Scientist: The target is the enamine deaminase RidA from Sphingomonadales: MRSILCPDATPPHGHYAHAVVHGGVVYLSGILGNGAGVEGAPPPPVDAQAAYCLDQIAHILAASGSALDHVLKLSVHVADLADWPRIDALCRDRFGAHRPARIVVPCGGGLRLGSRIEMDAIAACIAPPMLLEK

The starting design is a 68-residue minibinder: QRRRLSPEELEKLRQEMRRYKREYEKYKRAIRRAARAGRDGARAAEKYYPYFIKYTGVRSLYYTYKNQ

Predicted starting complex, target first:
């Protein structure tokens, strides 16, 4: 079992890793969309928040020996389901032909730190090429 | 299915990624200057968010293809 702290991702602000890798599977921690924000700016629009979440997932997956096209399950928590068409469009853009299993959960009580969106993923590690074994 | 990128195509993607990053960093600095001066940074934020979206998209593609 291996814990991943990706140097190119936002550092965790609590007692957790970016991901845990076990048995050829990557388990990502939740990514809050408020990370797209800048101090002194208005809160990020949902498009910026969704792009941030997907981009951080892609970075952490790359550090974990995986990629977006190896995502098995995507979990999307939204503050307002009315935002889903815009979030879904970014998912289509980032995943392309790959279609992960997915759940979308509307969170009526809000998300931490004023986020409009939070995402996590479970992905398969990219298998190394099998070479002839003697 | 998704094809591999040539080294040249991958380098173009990397250069595009860096270009978008430079643009949103410019506007991020403008937002922070406005905040330190007690001004509203909303106009700089309007420029920041589109470049941030472009950067994060291209960055995701770059690292996906780089690690093939």
């Amino acid at each position: 079992m291996r814990s991943i702290l990706c140097p190119d991702a936002t550092p965790p602000h609590g007692h957790y890793a970016h991901a845990v890798v076990h048995g050829g599977v990557v388990y990502l921690s939740g990514i809050l969309g408020n990370g797209a924000g800048v101090e002194g700016a208005p809160p990020p629009p949902v498009d910026a928040q969704a792009a941030y979440c997907l981009d951080q997932i892609a970075h952490i997956l790359a550090a974990s020996g995986s990629a977006l096209d190896h995502v098995l399950k995507l979990s999307v928590h939204v503050a307002d389901l009315a935002d889903w068409p815009r979030i879904d469009a970014l998912c289509r853009d980032r995943f392309g032909a790959h279609r992960p299993a997915r759940i979308v959960v509307p969170c009526g009580g809000g998300l931490r730190l004023g986020s409009r969106i939070e995402m996590d993923a479970i992905a398969a590690c990219i298998a190394p090429p099998m070479l002839l074994e003697k | 299915q998704r094809r591999r990128l040539s080294p040249e195509e991958l380098e173009k993607l990397r250069q595009e990624m860096r270009r978008y990053k430079r643009e949103y960093e410019k506007y991020k600095r403008a937002i922070r200057r406005a905040a330190r001066a007690g001004r509203d940074g909303a106009r700089a934020a309007e420029k920041y968010y589109p470049y941030f979206i472009k950067y994060t998209g291209v960055r995701s593609l770059y690292y996906t293809y780089k690690n093939q």

Where does it sit?

Colleague: Its second helix lies along the target's helical face from Asp47 to Ala62, near Arg94. Its first helix meets the target loop from Gly37 to Pro45, and its N-terminus reaches target Asp69. All structures and binding effects here come from computation, not measurement. Changes are always in the binder, each compared with the parent, the best design so far.

Scientist: Is Arg2His expected to keep, gain or lose binding?

Colleague: Likely to lose much of it. Arg2, in the N-terminal loop, forms a salt bridge with target Asp69, and the mutant has no reliable pose. Histidine is probably too short and too weakly charged to substitute.

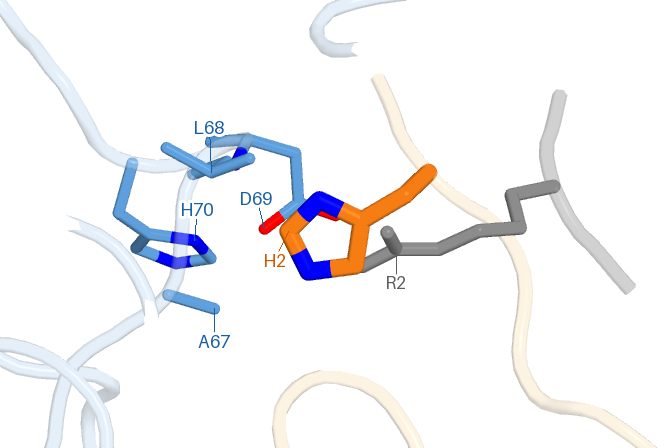
Arg2His overlaid on the parent's pose near Asp69 and His70, with the old side chain gray, the new one orange and target residues blue. The close-ups each come from a single predicted structure, whose polar contacts are dashed; only those that persist from model to model count as bonds in the text.

Scientist: Summarise the binding consequence of Tyr49Arg.

Colleague: Sharply reduced predicted binding. Tyr49, on the second helix, rests against target Pro44, Pro45 and Ala48 and hydrogen-bonds to Pro42's backbone. Arginine gives no dependable pose, perhaps because prolines pack better against a flat ring than a flexible, charged chain.

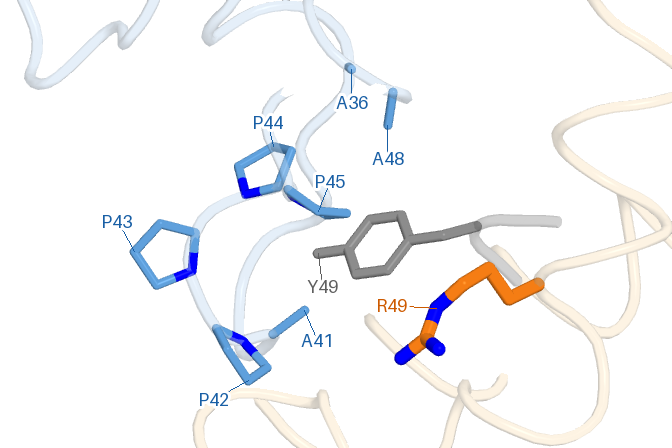
Tyr49Arg overlaid on the parent's pose near target Pro42, Pro44, Pro45 and Ala48.

Scientist: In the model, does Gly41Ser tighten or loosen the complex?

Colleague: It tightens it. Gly41, on the second helix, has no lasting contact, whereas serine hydrogen-bonds to the backbone of target Gly40. Binder Ile53 also gains a backbone hydrogen bond to target Arg94, though Tyr48 loses its bond to target Ala36. Serine may also steady the helix. This mutant becomes the parent.

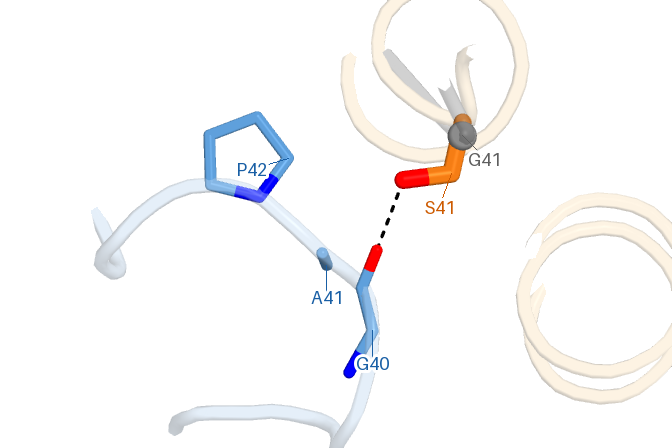
Gly41Ser beside target Gly40, Ala41 and Pro42.

Scientist: What is expected of Thr56Ser+Arg59Thr, further along that helix?

Colleague: Likely to keep about the same binding. Ser56 retains threonine's contacts with target Asp55 and Arg94 and adds Ala51. Thr59 still touches target His59 but gives up arginine's hydrogen bond there and its salt bridge with Asp55. Gains and losses may cancel, and the parent stays.

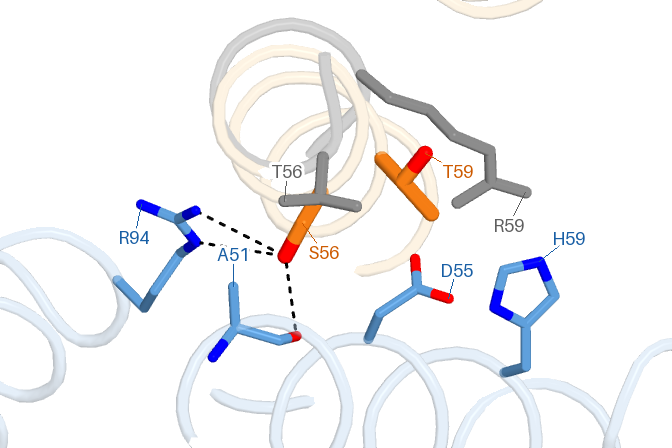
Thr56Ser+Arg59Thr with target Ala51, Asp55, His59 and Arg94.

Scientist: And the consequence of Ile53Tyr+Ser60Lys?

Colleague: Greatly reduced predicted binding, with no trustworthy pose. Ile53 fits against target Asp47, Ala48 and Ala51, while Ser60 only grazes target Leu68. Tyrosine may crowd the helices, but lysine could also be responsible.

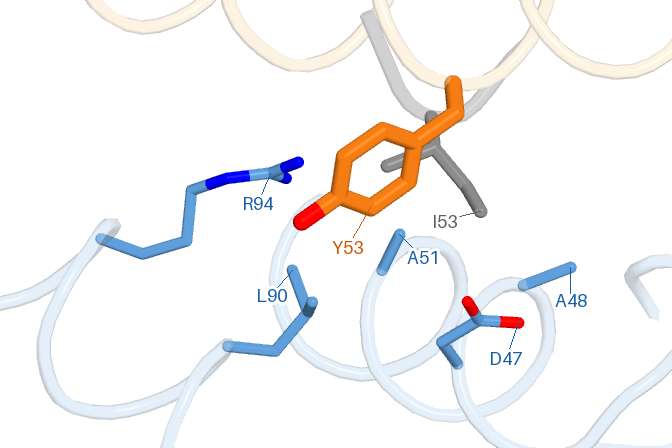
Ile53Tyr overlaid on the parent's pose near target Asp47, Ala48, Ala51 and Arg94.

Scientist: Does Ala35Val tighten or loosen the modelled complex?

Colleague: It tightens it. On the first helix, alanine hardly reaches target Gly40, while valine packs against both Gly40 and Ala41. That extra nonpolar contact seems to outweigh the loss of the hydrogen bonds from binder Ser41 and Tyr49 to this loop. Val35 joins Ser41 in the parent.

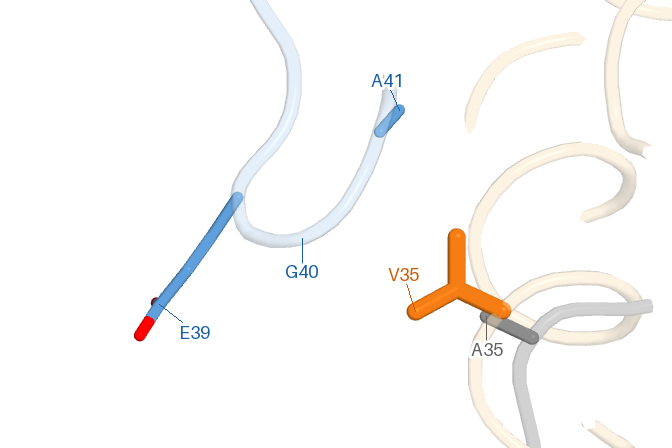
Ala35Val beside target Glu39, Gly40 and Ala41.

Scientist: Is Ile53Trp likely to keep, gain or lose binding?

Colleague: Likely to lose a great deal. Isoleucine's fit against target Asp47 and Ala48 gives way to no convincing pose. This change comes alone, so it supports the idea that large rings find no room here.

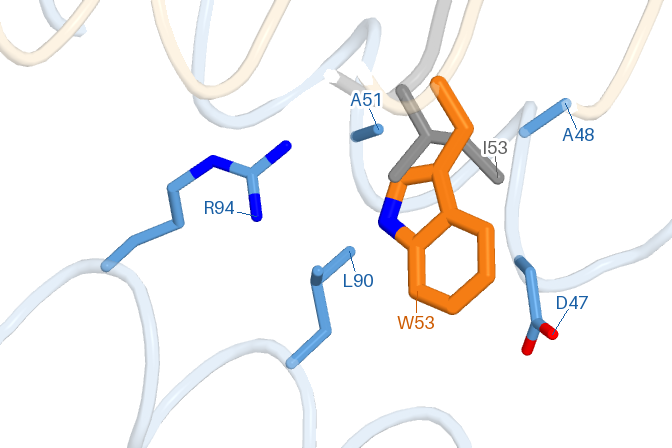
Ile53Trp with target Asp47, Ala48, Ala51 and Arg94.

Scientist: Summarise Tyr49Met+Ser60Phe.

Colleague: Much weaker predicted binding, again without a settled pose. Methionine removes the ring lying on the target's prolines, and phenylalanine adds bulk where serine just brushes target Leu68 and Arg94. Either could be the cause.

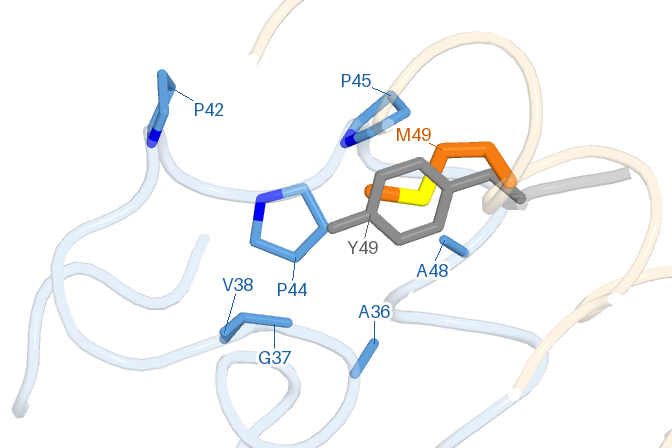
Tyr49Met with target Pro44, Pro45 and Ala48.

Scientist: What does Arg2Asn+Tyr63Gln do in the model?

Colleague: It loosens the complex considerably. Arg2's salt bridge goes, as does the packing of Tyr63, late in the second helix, on target Ala58, His59 and Ala62. Neither replacement holds a contact, and the binder shifts. Two anchors apparently vanish together, so their shares are unclear.

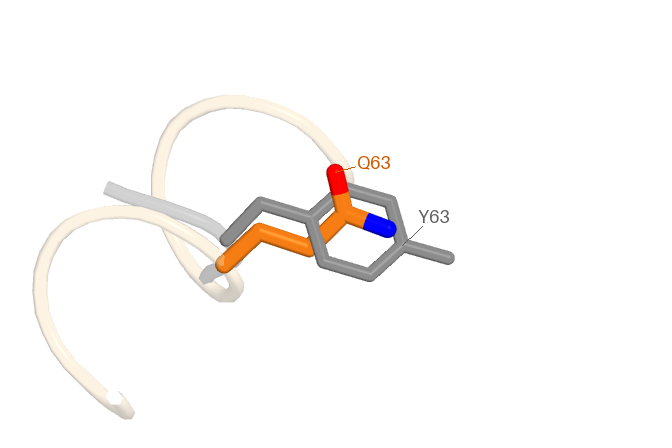
Tyr63Gln with the parent overlaid on the new pose and no target residue near enough to draw.

Scientist: Would Tyr49Ala+Gly57Tyr keep, gain or lose binding?

Colleague: Likely to lose heavily. Ala49 keeps only target Pro45 among tyrosine's partners. Tyr57 leans on target Arg94, which glycine scarcely touches, but that does not rescue the mutant and could itself be disruptive.

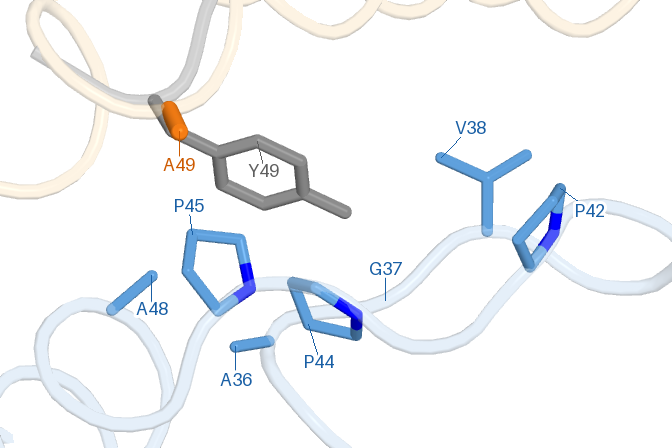
Tyr49Ala with target Pro44, Pro45 and Ala48.

Scientist: What follows from Ile53Glu+Gly57Tyr?

Colleague: Greatly reduced predicted binding. Glu53 keeps isoleucine's packing partners but puts a negative charge beside target Asp47. Tyr57 lies against target Asp93 and Arg94. Repulsion is plausible, although the tyrosine is common to this mutant and the previous one.

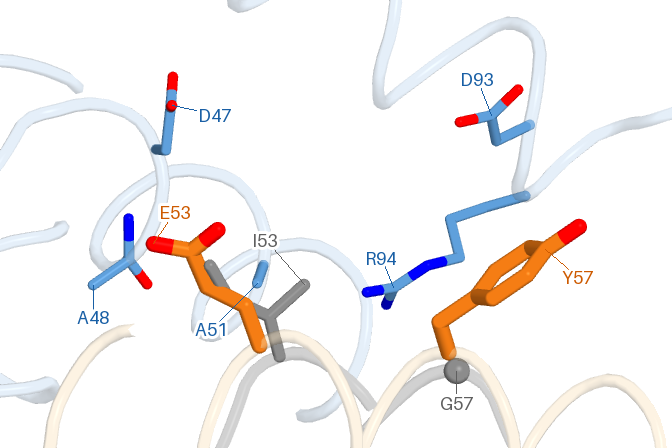
Ile53Glu+Gly57Tyr with target Asp47, Ala48, Asp93 and Arg94.

Scientist: Does Tyr48Phe+Tyr63Trp tighten or loosen the modelled complex?

Colleague: Neither; it is about the same. Phe48, on the second helix, only skims target Val38, where tyrosine packs. Trp63 still covers target Ala58 and His59, though it loses Ala62 and the hydrogen bond to His59. An aromatic face may matter more than the hydroxyl. The parent stays.

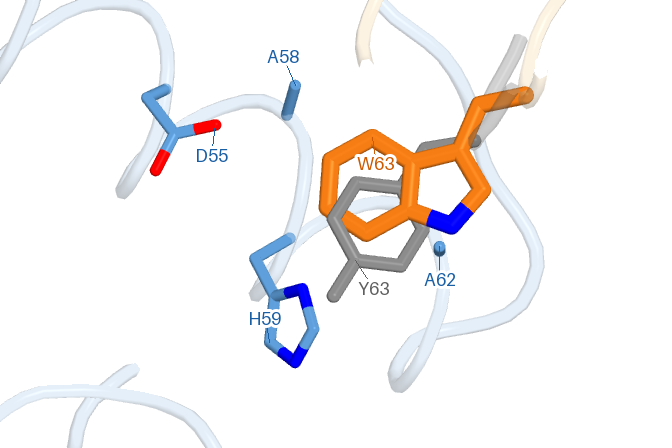
Tyr63Trp with target Ala58, His59 and Ala62.

Scientist: What is expected of Ile53Tyr+Thr56Phe?

Colleague: Likely to lose much of its binding, and no clear pose emerges. Ile53 and Thr56 normally sit against target Asp47, Ala48, Asp55 and Arg94. Two rings one turn apart probably hold the helices apart.

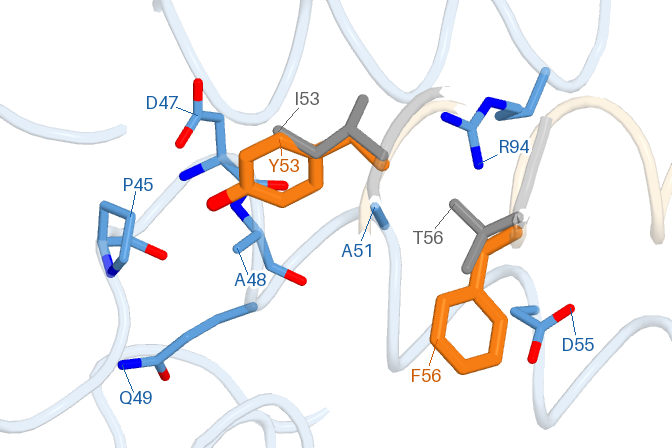
Ile53Tyr+Thr56Phe overlaid on the parent's pose near target Asp47, Ala48, Asp55 and Arg94.

Scientist: Summarise Thr56Tyr alone.

Colleague: Strongly reduced predicted binding. Tyrosine still touches target Asp55 but loses threonine's hydrogen bond to Arg94. The position seems to need a hydroxyl close to the backbone, as threonine and serine provide.

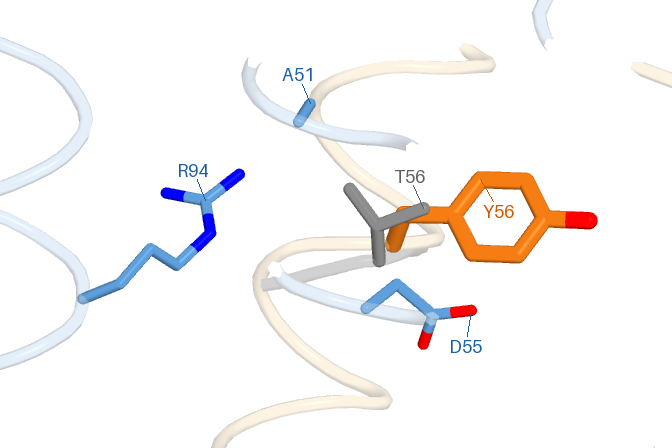
Thr56Tyr with target Ala51, Asp55 and Arg94.

Scientist: And Thr56Tyr+Gly57Arg, in the model?

Colleague: It loosens the complex greatly. Tyr56 again misses target Arg94, and Arg57 finds no stable partner. The binder shifts, and Ile53's backbone bond to Arg94 breaks too. Since Thr56Tyr is damaging alone, arginine's part is uncertain.

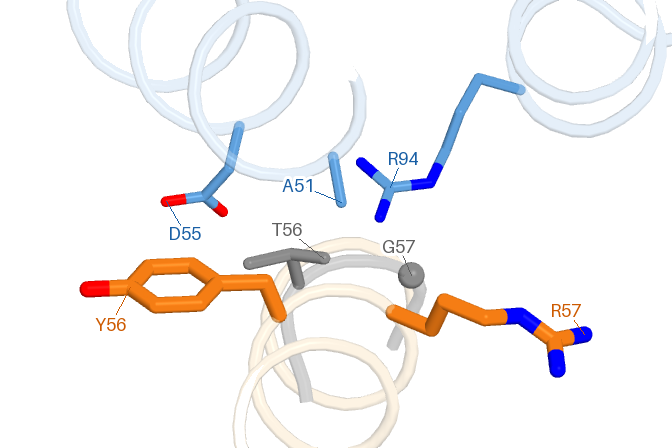
Thr56Tyr+Gly57Arg with target Ala51, Asp55 and Arg94.

Scientist: Should Ile31Tyr+Arg32Lys, on the first helix, keep, gain or lose binding?

Colleague: Likely to lose binding, though less severely. Tyr31 adds target Ala41 to isoleucine's contact with Val38. Lys32 packs against Val38, which arginine barely reaches, while binder Lys28 loses it. These contacts do not readily explain the decline.

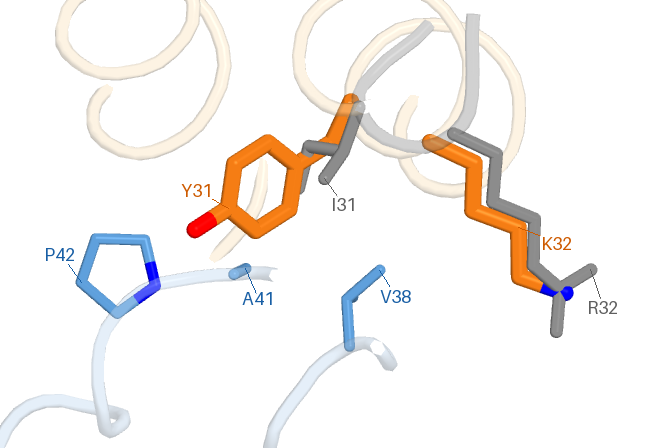
Ile31Tyr+Arg32Lys with target Val38, Ala41 and Pro42.

Scientist: What is the consequence of Tyr49Ile?

Colleague: Much reduced predicted binding. Isoleucine retains target Pro45 and Ala48 but misses Pro44, and binder Tyr48 leaves target Val38. Being hydrophobic appears insufficient without the ring's reach and breadth.

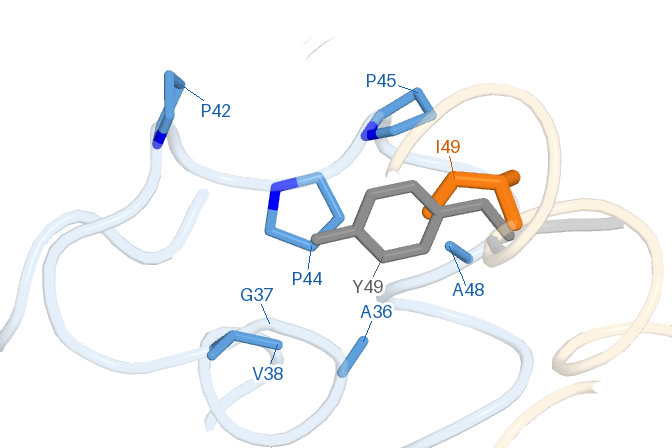
Tyr49Ile with target Pro44, Pro45 and Ala48.

Scientist: Does Thr56Ser+Arg59Ser tighten or loosen the modelled complex?

Colleague: It tightens it. Ser56 keeps the hydrogen bond to target Arg94 and adds packing on Ala51. Ser59 trades the salt bridge with target Asp55 for a hydrogen bond. Binder Arg2 and Thr64 gain contacts with target His70 and Asp69, respectively, so smaller side chains may let the helix settle closer. Neither change is tested alone, and both enter the parent.

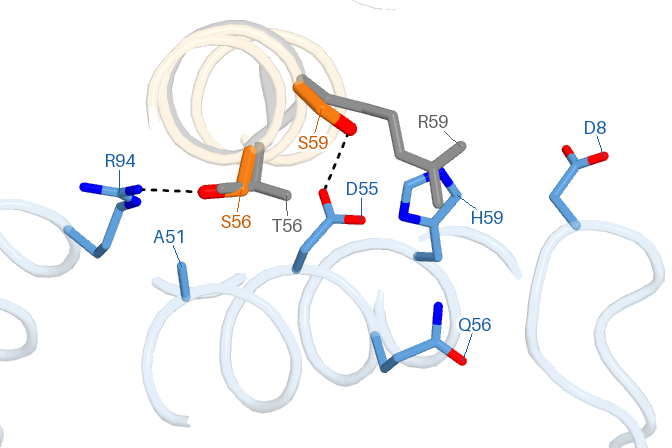
Thr56Ser+Arg59Ser with target Ala51, Asp55, His59 and Arg94.

Scientist: Is Tyr63Arg expected to keep, gain or lose binding?

Colleague: Likely to lose substantially. Arginine only brushes target Ala58 and His59, where tyrosine covers both and Ala62. Binder Arg2 also loses its salt bridge with target Asp69, suggesting that the ring helps hold this whole end in place.

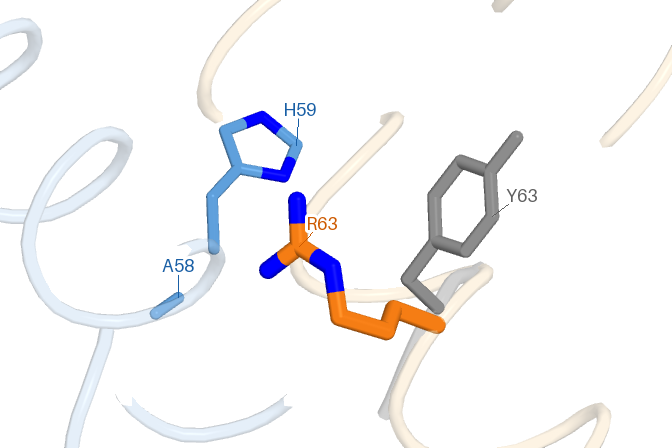
Tyr63Arg near target Ala58 and His59, with the parent overlaid on the new pose.

Scientist: Which design is best overall?

Colleague: The one carrying Ala35Val+Gly41Ser+Thr56Ser+Arg59Ser, which has a confidently modelled interface and is predicted to bind far better than the start: QRRRLSPEELEKLRQEMRRYKREYEKYKRAIRRAVRAGRDSARAAEKYYPYFIKYSGVSSLYYTYKNQ

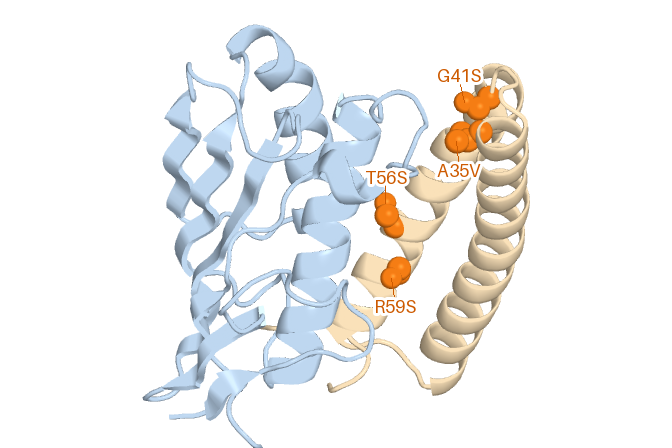
The final complex, with the target pale blue, the binder pale orange and the changed side chains as orange spheres.

Scientist: What does this target want from a binder?

Colleague: The predictions favor aromatic anchors with compact residues between them. They favor tyrosine at binder position 49, against the target's prolines, and an aromatic ring at 63, over target Ala58 and His59. Between these, position 53 suits isoleucine, and 56 a small hydroxyl that reaches target Arg94. Serines at 56 and 59 work together, so the salt bridge to target Asp55 appears dispensable, whereas Arg2's bridge to target Asp69 looks worth keeping. Beside the target's Gly40 loop, valine at 35 and serine at 41 are favored, although the serine's hydrogen bond does not persist.

The predictions disfavor removing the rings at 49 or 63, putting large rings at 53 or 56, and, less certainly, placing negative charge beside target Asp47. Enlarging binder Gly57 or Ser60 also fares poorly, but is only ever tested alongside other changes.